# Designing a nanobody against a tRNA methyltransferase

How does a binder grip a surface where acidic and basic side chains sit among hydrophobic ones? Covering a nonpolar patch can mean stripping water from a nearby charge, which then needs a partner. That is the problem at this site on tRNA 5-hydroxyuridine methyltransferase from Eubacteriales.

Target sequence: MFYPFALEKYLEDLLPPRDELLLEMERTALEETIPVVTPAVGNFLQMLVRFCGARKILELGTAIGYSTIYLGRGAEENGGRVLTVDMNRGRLDRAREYVKRAGLAETVDFRPENALHFLRGNKERFDLIFIDAAKGEYPEYLELTVPFLNPGGLLVVDNVLFRGWVVPGAVYEPKYERMVSRMRKFLDELTALKGFGCSVLPLGDGIALAHKEREPITD

Starting design, a 118-residue nanobody: QGQLVESGGGLVQPGGSLRLSCADAGDTFRFFTMAWYRQAPGKERELVARISSSGLAVYADFVKGRFTISRDNAKSTLYLQMNSLKPEDTAMYYCARYDSFLPEIDYWGQGTRVTVSA

In silico complex, binder last:
Amino acid sequence: MFYPFALEKYLEDLLPPRDELLLEMERTALEETIPVVTPAVGNFLQMLVRFCGARKILELGTAIGYSTIYLGRGAEENGGRVLTVDMNRGRLDRAREYVKRAGLAETVDFRPENALHFLRGNKERFDLIFIDAAKGEYPEYLELTVPFLNPGGLLVVDNVLFRGWVVPGAVYEPKYERMVSRMRKFLDELTALKGFGCSVLPLGDGIALAHKEREPITD
Amino acid sequence: QGQLVESGGGLVQPGGSLRLSCADAGDTFRFFTMAWYRQAPGKERELVARISSSGLAVYADFVKGRFTISRDNAKSTLYLQMNSLKPEDTAMYYCARYDSFLPEIDYWGQGTRVTVSA
């Protein structure tokens, strides 16, 4: 997304081939104007699950389950599970069917619920939390998810560069001002977290990674 | 106002071909799903084709096989190759950009007219 076109295309061509199910989901998402992560981000999420050895995964924002399948495939390798939360029941019904066709019905649990409402009632801890829900609520998602991340766990947040409009001095239409302001606030708060190592990558529309330290350092 | 400028329309005989272009002056073109719509006299605008930022395309049933949507992200340009044109294809053709986050169009071009007649 932030690279020269030829480089972006080259990198995309290096990705593992998507199977027929994932390709069908991509076409469906385009036909119905449903936002899904890029294949590059999806592949990256699956690799992160493997690298972290994550066994309890929370996804905020399911849509039709495209990223859910990548997370689920990674989780299955670790003997783990994915809990995915979305309030759109129609899309969740579609996601359930796709997840079943991927052979992940025993790996993925669905929660038809508003993400903030779910988080405020949540008592479970997670090894990896993927945030891909309402962009204007990212500061609240951050505040509400950090306490439930296990030591050594990973917080992964999609779309954090917001077309590059978060850069000071960027020019964008006034209708995006609230979302840009909220995303800048989120990035400031994320990178100021104590006890986390953070990196922001220009993959897709920007991916933030925040790794929770396993042991507090005593002075 | 939108930054989308269409060109390439004109008069063509049935069975003929035209290539429409849509130039986006912005440097963010590559991030957006783009589409061609058309509006015949007395009708509502209708989707012709949609193309994702990565080049995945979908087509309305009536144009599949005759039209090809494409994009050149390096040139910030959207294309519609129209072959085997029919009188029913006579319409104003519009370039459209989808919002980054909502399933709705946020910019329309001014349109370019395509007339298919003997």

None of these binders has been made or tested; all structures and binding effects are computed. Numbering is sequential along each chain and follows no antibody scheme. Each step is compared with the baseline, the best design so far. Initially that is the starting design, which has no reliable placement on the target.

1. Q: What verdict would you give F31E+Y98S, in CDR1 and CDR3? A: Unfavourable; predicted binding goes down. Neither design can be placed with confidence, so contacts cannot tell us why. Both mutations are dropped.

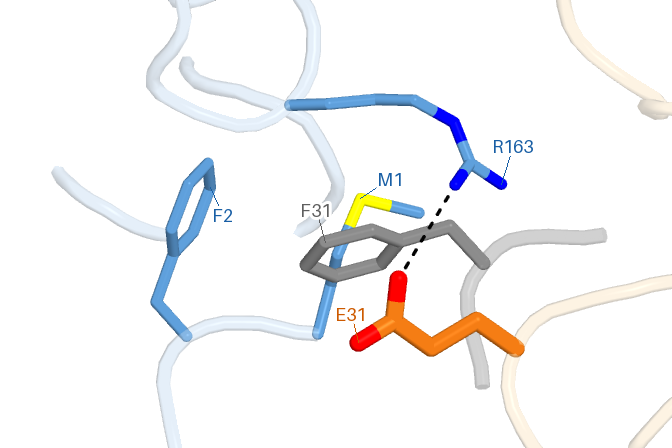
F31E near target Met1, Phe2 and Arg163, with the old side chain gray, the new one orange and target residues blue. These views use one predicted model apiece and draw its polar contacts as dashes; some don't hold up in repeat predictions, and the text doesn't count them.

2. Q: Is binding diminished by S54N, in CDR2? A: No, it is predicted to be undiminished. The longer, amide-bearing Asn54 only grazes target Glu12 and Pro39. The starting design remains the baseline.

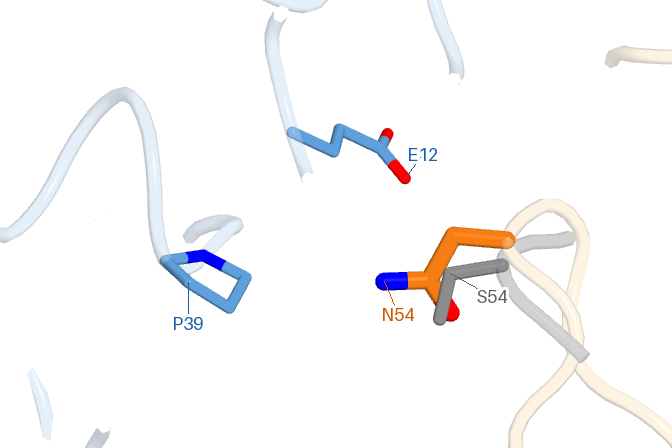
S54N with target Glu12 and Pro39.

3. Q: Is the Y98L variant worse at binding than the baseline? A: No, it is predicted to be far better. The nanobody now has a defined placement, with Leu98 against target Thr33. A compact hydrophobic side chain may suit threonine's methyl group, though that alone hardly explains so large a gain. Y98L is carried forward.

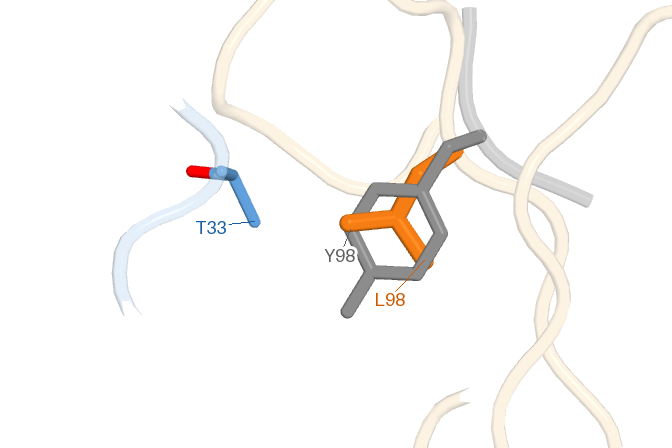
Y98L with target Thr33.

4. Q: Is binding worse or better with I51M, in CDR2? A: Neither; predicted binding is essentially unchanged. Both side chains merely brush target Leu30. Binder Leu102 gains packing against target Met179 without evident benefit, and Ile51 stays.

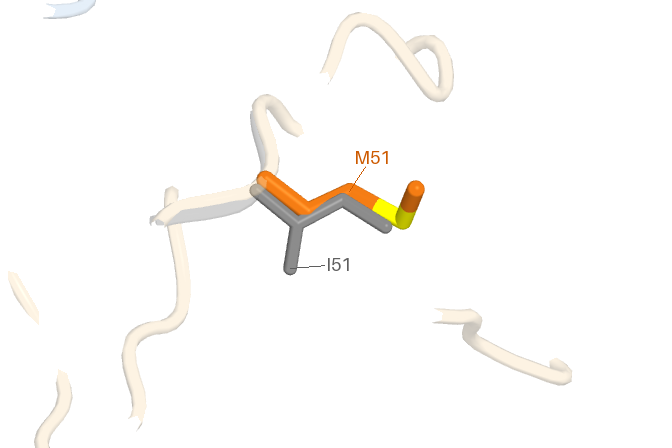
I51M, with no target residue close enough to draw.

5. Q: In your view, does S100N, in CDR3, make the binder stick better? A: No, modelled binding stays roughly where it was. Either polar side chain only skims target Pro35 and Arg163. Ser100 stays.

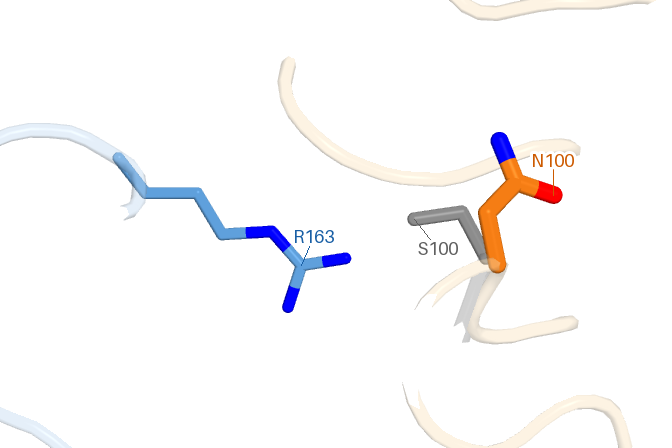
S100N with target Arg163.

6. Q: What is your verdict on F32Y+P103N, in CDR1 and CDR3? A: Strongly unfavourable; predicted binding falls sharply. Tyr32 keeps phenylalanine's packing against target Arg163 and adds a hydrogen bond, while Asn103, like proline, hardly reaches target Thr33. Elsewhere, binder Arg30 gains a salt bridge to target Glu8, and one like-charge pairing replaces another: binder Arg97 leaves target Lys175 as binder Asp106 approaches target Glu173. These contacts do not explain the fall, and neither mutation can be blamed alone. Both are dropped.

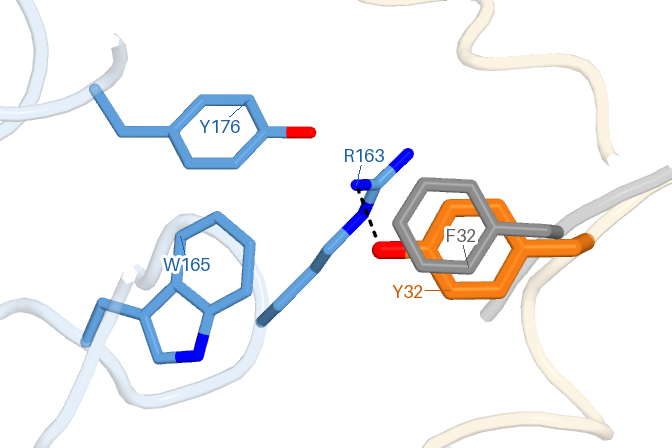
F32Y with target Arg163, Trp165 and Tyr176.

7. Q: Is binding diminished in the P103E variant? A: No; predicted binding is enhanced. Where proline only grazes target Thr33, Glu103 rests against target Pro35 and forms a salt bridge with target Arg91. Reaching that positive charge plausibly explains the gain. P103E joins Y98L in the baseline.

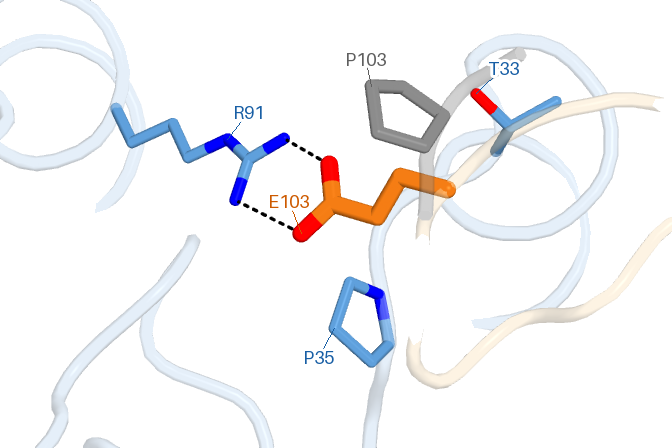
P103E with target Thr33, Pro35 and Arg91.

8. Q: Does S54N+L98Y bind worse than the baseline? A: No, it is computed to bind better. Tyr98 keeps the packing against target Thr33 and adds a hydrogen bond to its backbone. Asn54 brushes target Phe5 as well as Glu12. Binder Arg50 also settles against Thr33, while binder Leu56 and Asn73 lose packing with target Arg27 and Phe5, respectively. Both mutations are kept, with the credit unresolved. Notice that this reverses step 3, suggesting that tyrosine's value depends on the surrounding sequence.

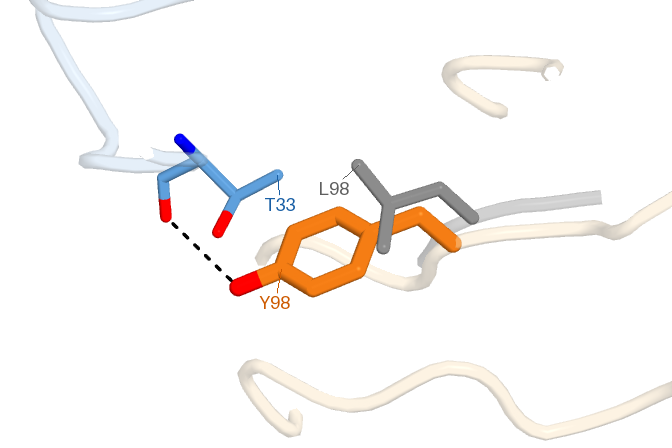
L98Y with target Thr33.

9. Q: Is binding worse or better with N54A+R97N, in CDR2 and CDR3? A: Worse, by prediction. Arg97 forms a salt bridge with target Glu173, albeit near the like charge of target Lys175; Asn97 holds no lasting contact. Ala54 loses only a faint touch on target Phe5. The lost bridge is a plausible cause, though the mutations are not separated. Binder Leu56 regaining target Arg27 and a new hydrogen bond from binder Tyr98 to target Thr33 do not compensate. The baseline stands.

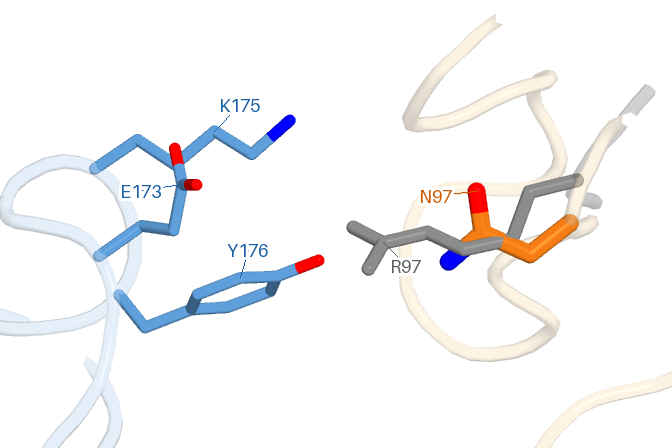
R97N with target Glu173, Lys175 and Tyr176.

10. Q: Would you say F101E, in CDR3, makes the binder stick better? A: No, expected binding stays about level. Phe101 lies against target Lys135, Asn159, Phe162 and Arg163. Glu101 keeps Lys135 and Phe162 and forms a salt bridge with the lysine, while binder Glu103 loses its packing against target Pro35. Charge pairing may offset the lost packing. Phe101 stays.

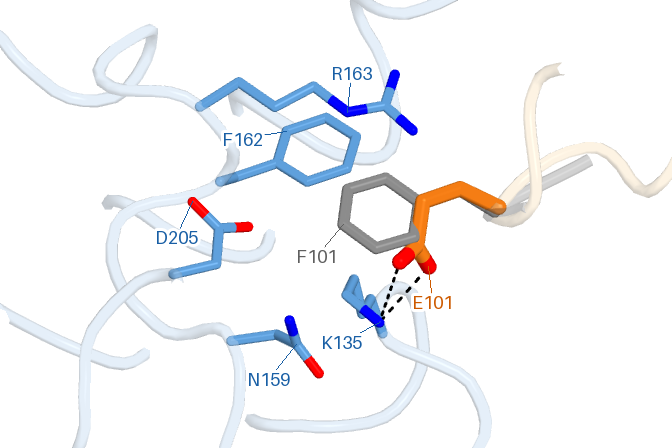
F101E with target Lys135, Asn159, Phe162, Arg163 and Asp205.

11. Q: How would you judge D106Y, in CDR3? A: Unfavourable; computed binding goes down. Asp106 pairs with target Lys175, despite the nearby negative charge of target Glu173. Tyr106 instead lies against both and against target Tyr176, while binder Arg30 and Asn73 gain packing with target Met1 and Phe5, respectively. The charge seems worth more here than added bulk. Asp106 stays.

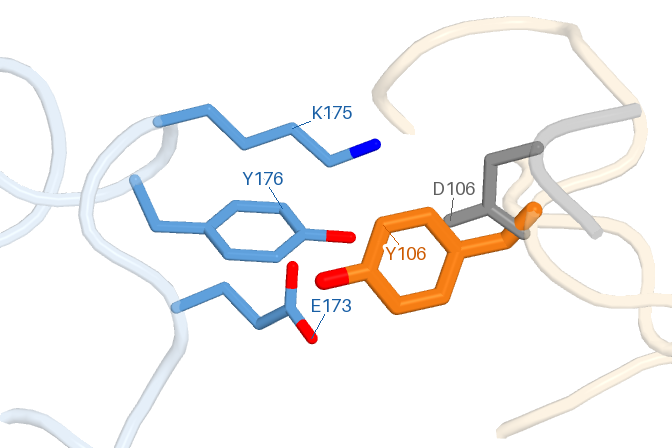
D106Y with target Glu173, Lys175 and Tyr176.

12. Q: Is binding diminished by the neighbouring mutation, Y107D? A: No, it is predicted to be about the same. Tyr107 lies against target Glu173 and hydrogen-bonds to it, whereas Asp107 makes no persistent contact. The salt bridges of binder Arg97 and Asp106 also vanish. Relief of the repulsion between Arg97 and target Lys175, plus new packing of binder Phe31 against target Asp205, may compensate, so those bridges are apparently not indispensable. Tyr107 stays.

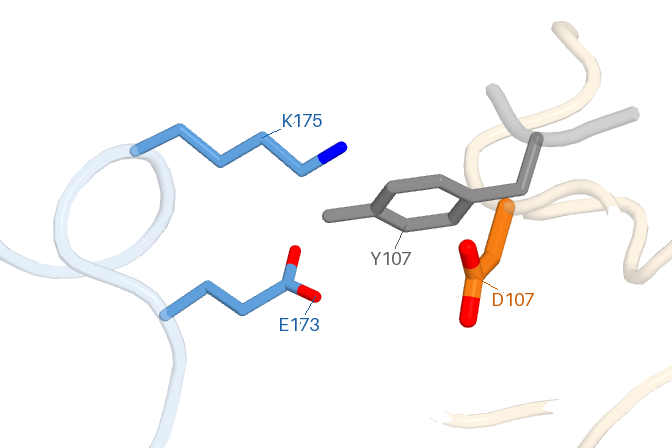
Y107D with target Glu173 and Lys175.

13. Q: Does F32R+A57S, in CDR1 and CDR2, bind worse than the baseline? A: Yes, it is predicted to be far worse. Arg32 replaces a ring resting on target Arg163 with a like charge, a probable source of repulsion. Ser57 only skims target Leu30, as alanine does, and Arg27, but cannot be ruled out. Binder Tyr98 loses its bond to the target's Thr33 backbone, and binder Leu102 its packing against target Lys175. Both mutations are dropped.

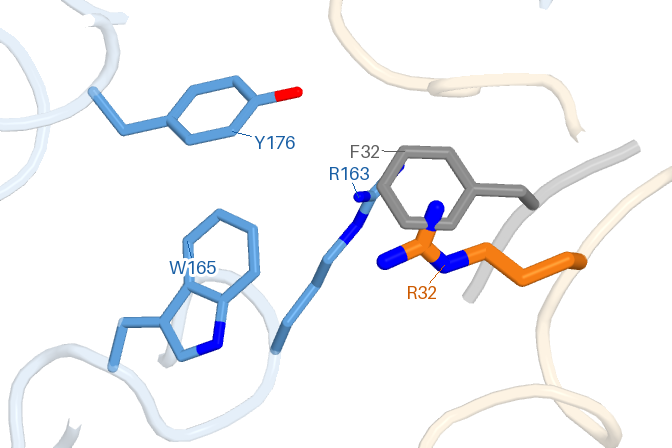
F32R with target Arg163, Trp165 and Tyr176.

14. Q: Is binding worse or better with G55M+F101L, in CDR2 and CDR3? A: Neither; modelled binding is much the same. Met55 lies against target Phe5, which glycine scarcely reaches, and binder Leu56 regains target Arg27. The smaller Leu101 keeps target Phe162 and Arg163 but loses Lys135 and Asn159. Gains and losses may cancel, and the baseline stands.

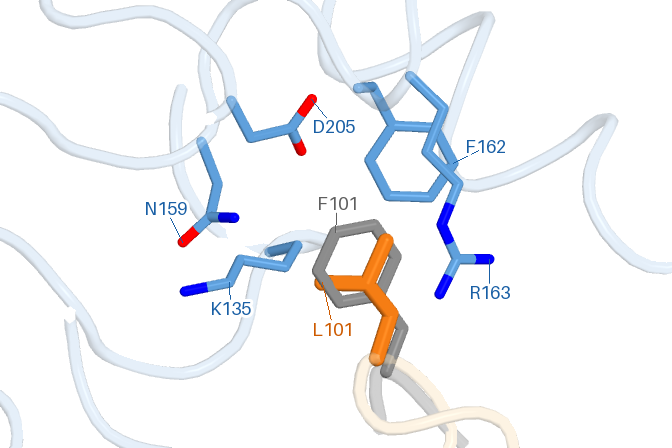
F101L with target Lys135, Asn159, Phe162, Arg163 and Asp205.

15. Q: Do you think R50Y, in CDR2, makes the binder stick better? A: No, it makes predicted binding worse. Both side chains rest against target Leu30 and Thr33, but only arginine hydrogen-bonds to the backbone of target Leu30 and Glu31. Its several donors probably suit those carbonyls better than a single hydroxyl does. Arg50 stays.

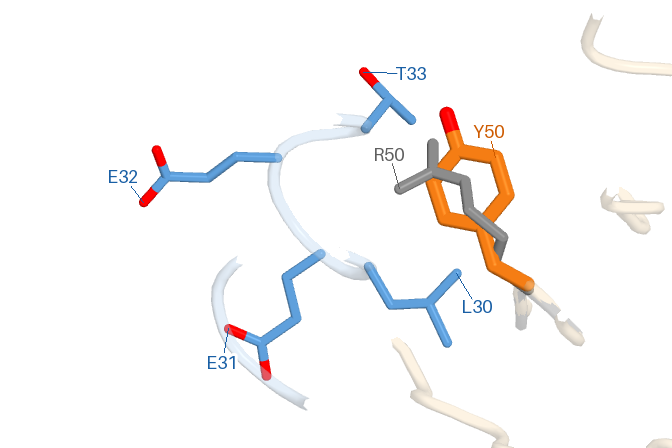
R50Y with target Leu30, Glu31, Glu32 and Thr33.

The best design comes from step 8, with a confidently modelled interface and far better predicted binding than the start. Because position 98 returns to tyrosine, its net change is just S54N+P103E.

Final sequence: QGQLVESGGGLVQPGGSLRLSCADAGDTFRFFTMAWYRQAPGKERELVARISSNGLAVYADFVKGRFTISRDNAKSTLYLQMNSLKPEDTAMYYCARYDSFLEEIDYWGQGTRVTVSA

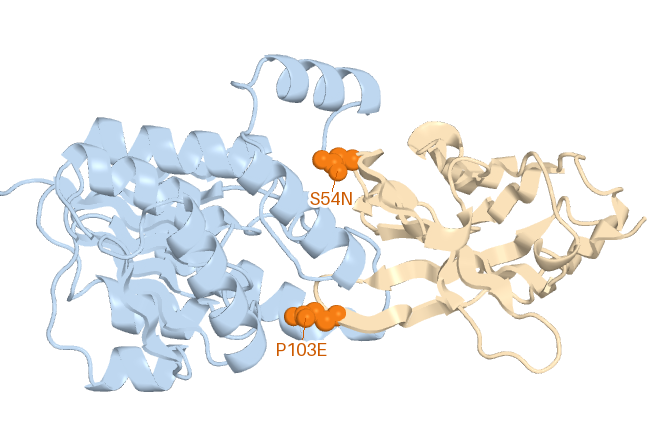
The whole final complex, target pale blue and binder pale orange, with side chains that differ from the start as orange spheres.

So what does this target want? The predictions favour complementary charges in CDR3: Glu103 for target Arg91 and, less certainly, Asp106 for target Lys175 and Arg97 for target Glu173. They favour Arg50 donating hydrogen bonds to the target backbone, and leucine or tyrosine at binder position 98, depending on context, against target Thr33. Binder Asp99 pairs with target Arg163, and binder Leu102 covers target Lys175, Tyr176 and Met179, though neither is varied here.

Binder positions 51, 100, 101 and 107 tolerate the substitutions tried. The predictions favour keeping Phe32 against target Arg163, since both variants replacing it fare far worse, although each carries a second mutation. They argue against placing a positive charge beside Arg163, and against trading the polar contacts of binder positions 50 and 106 for aromatic packing.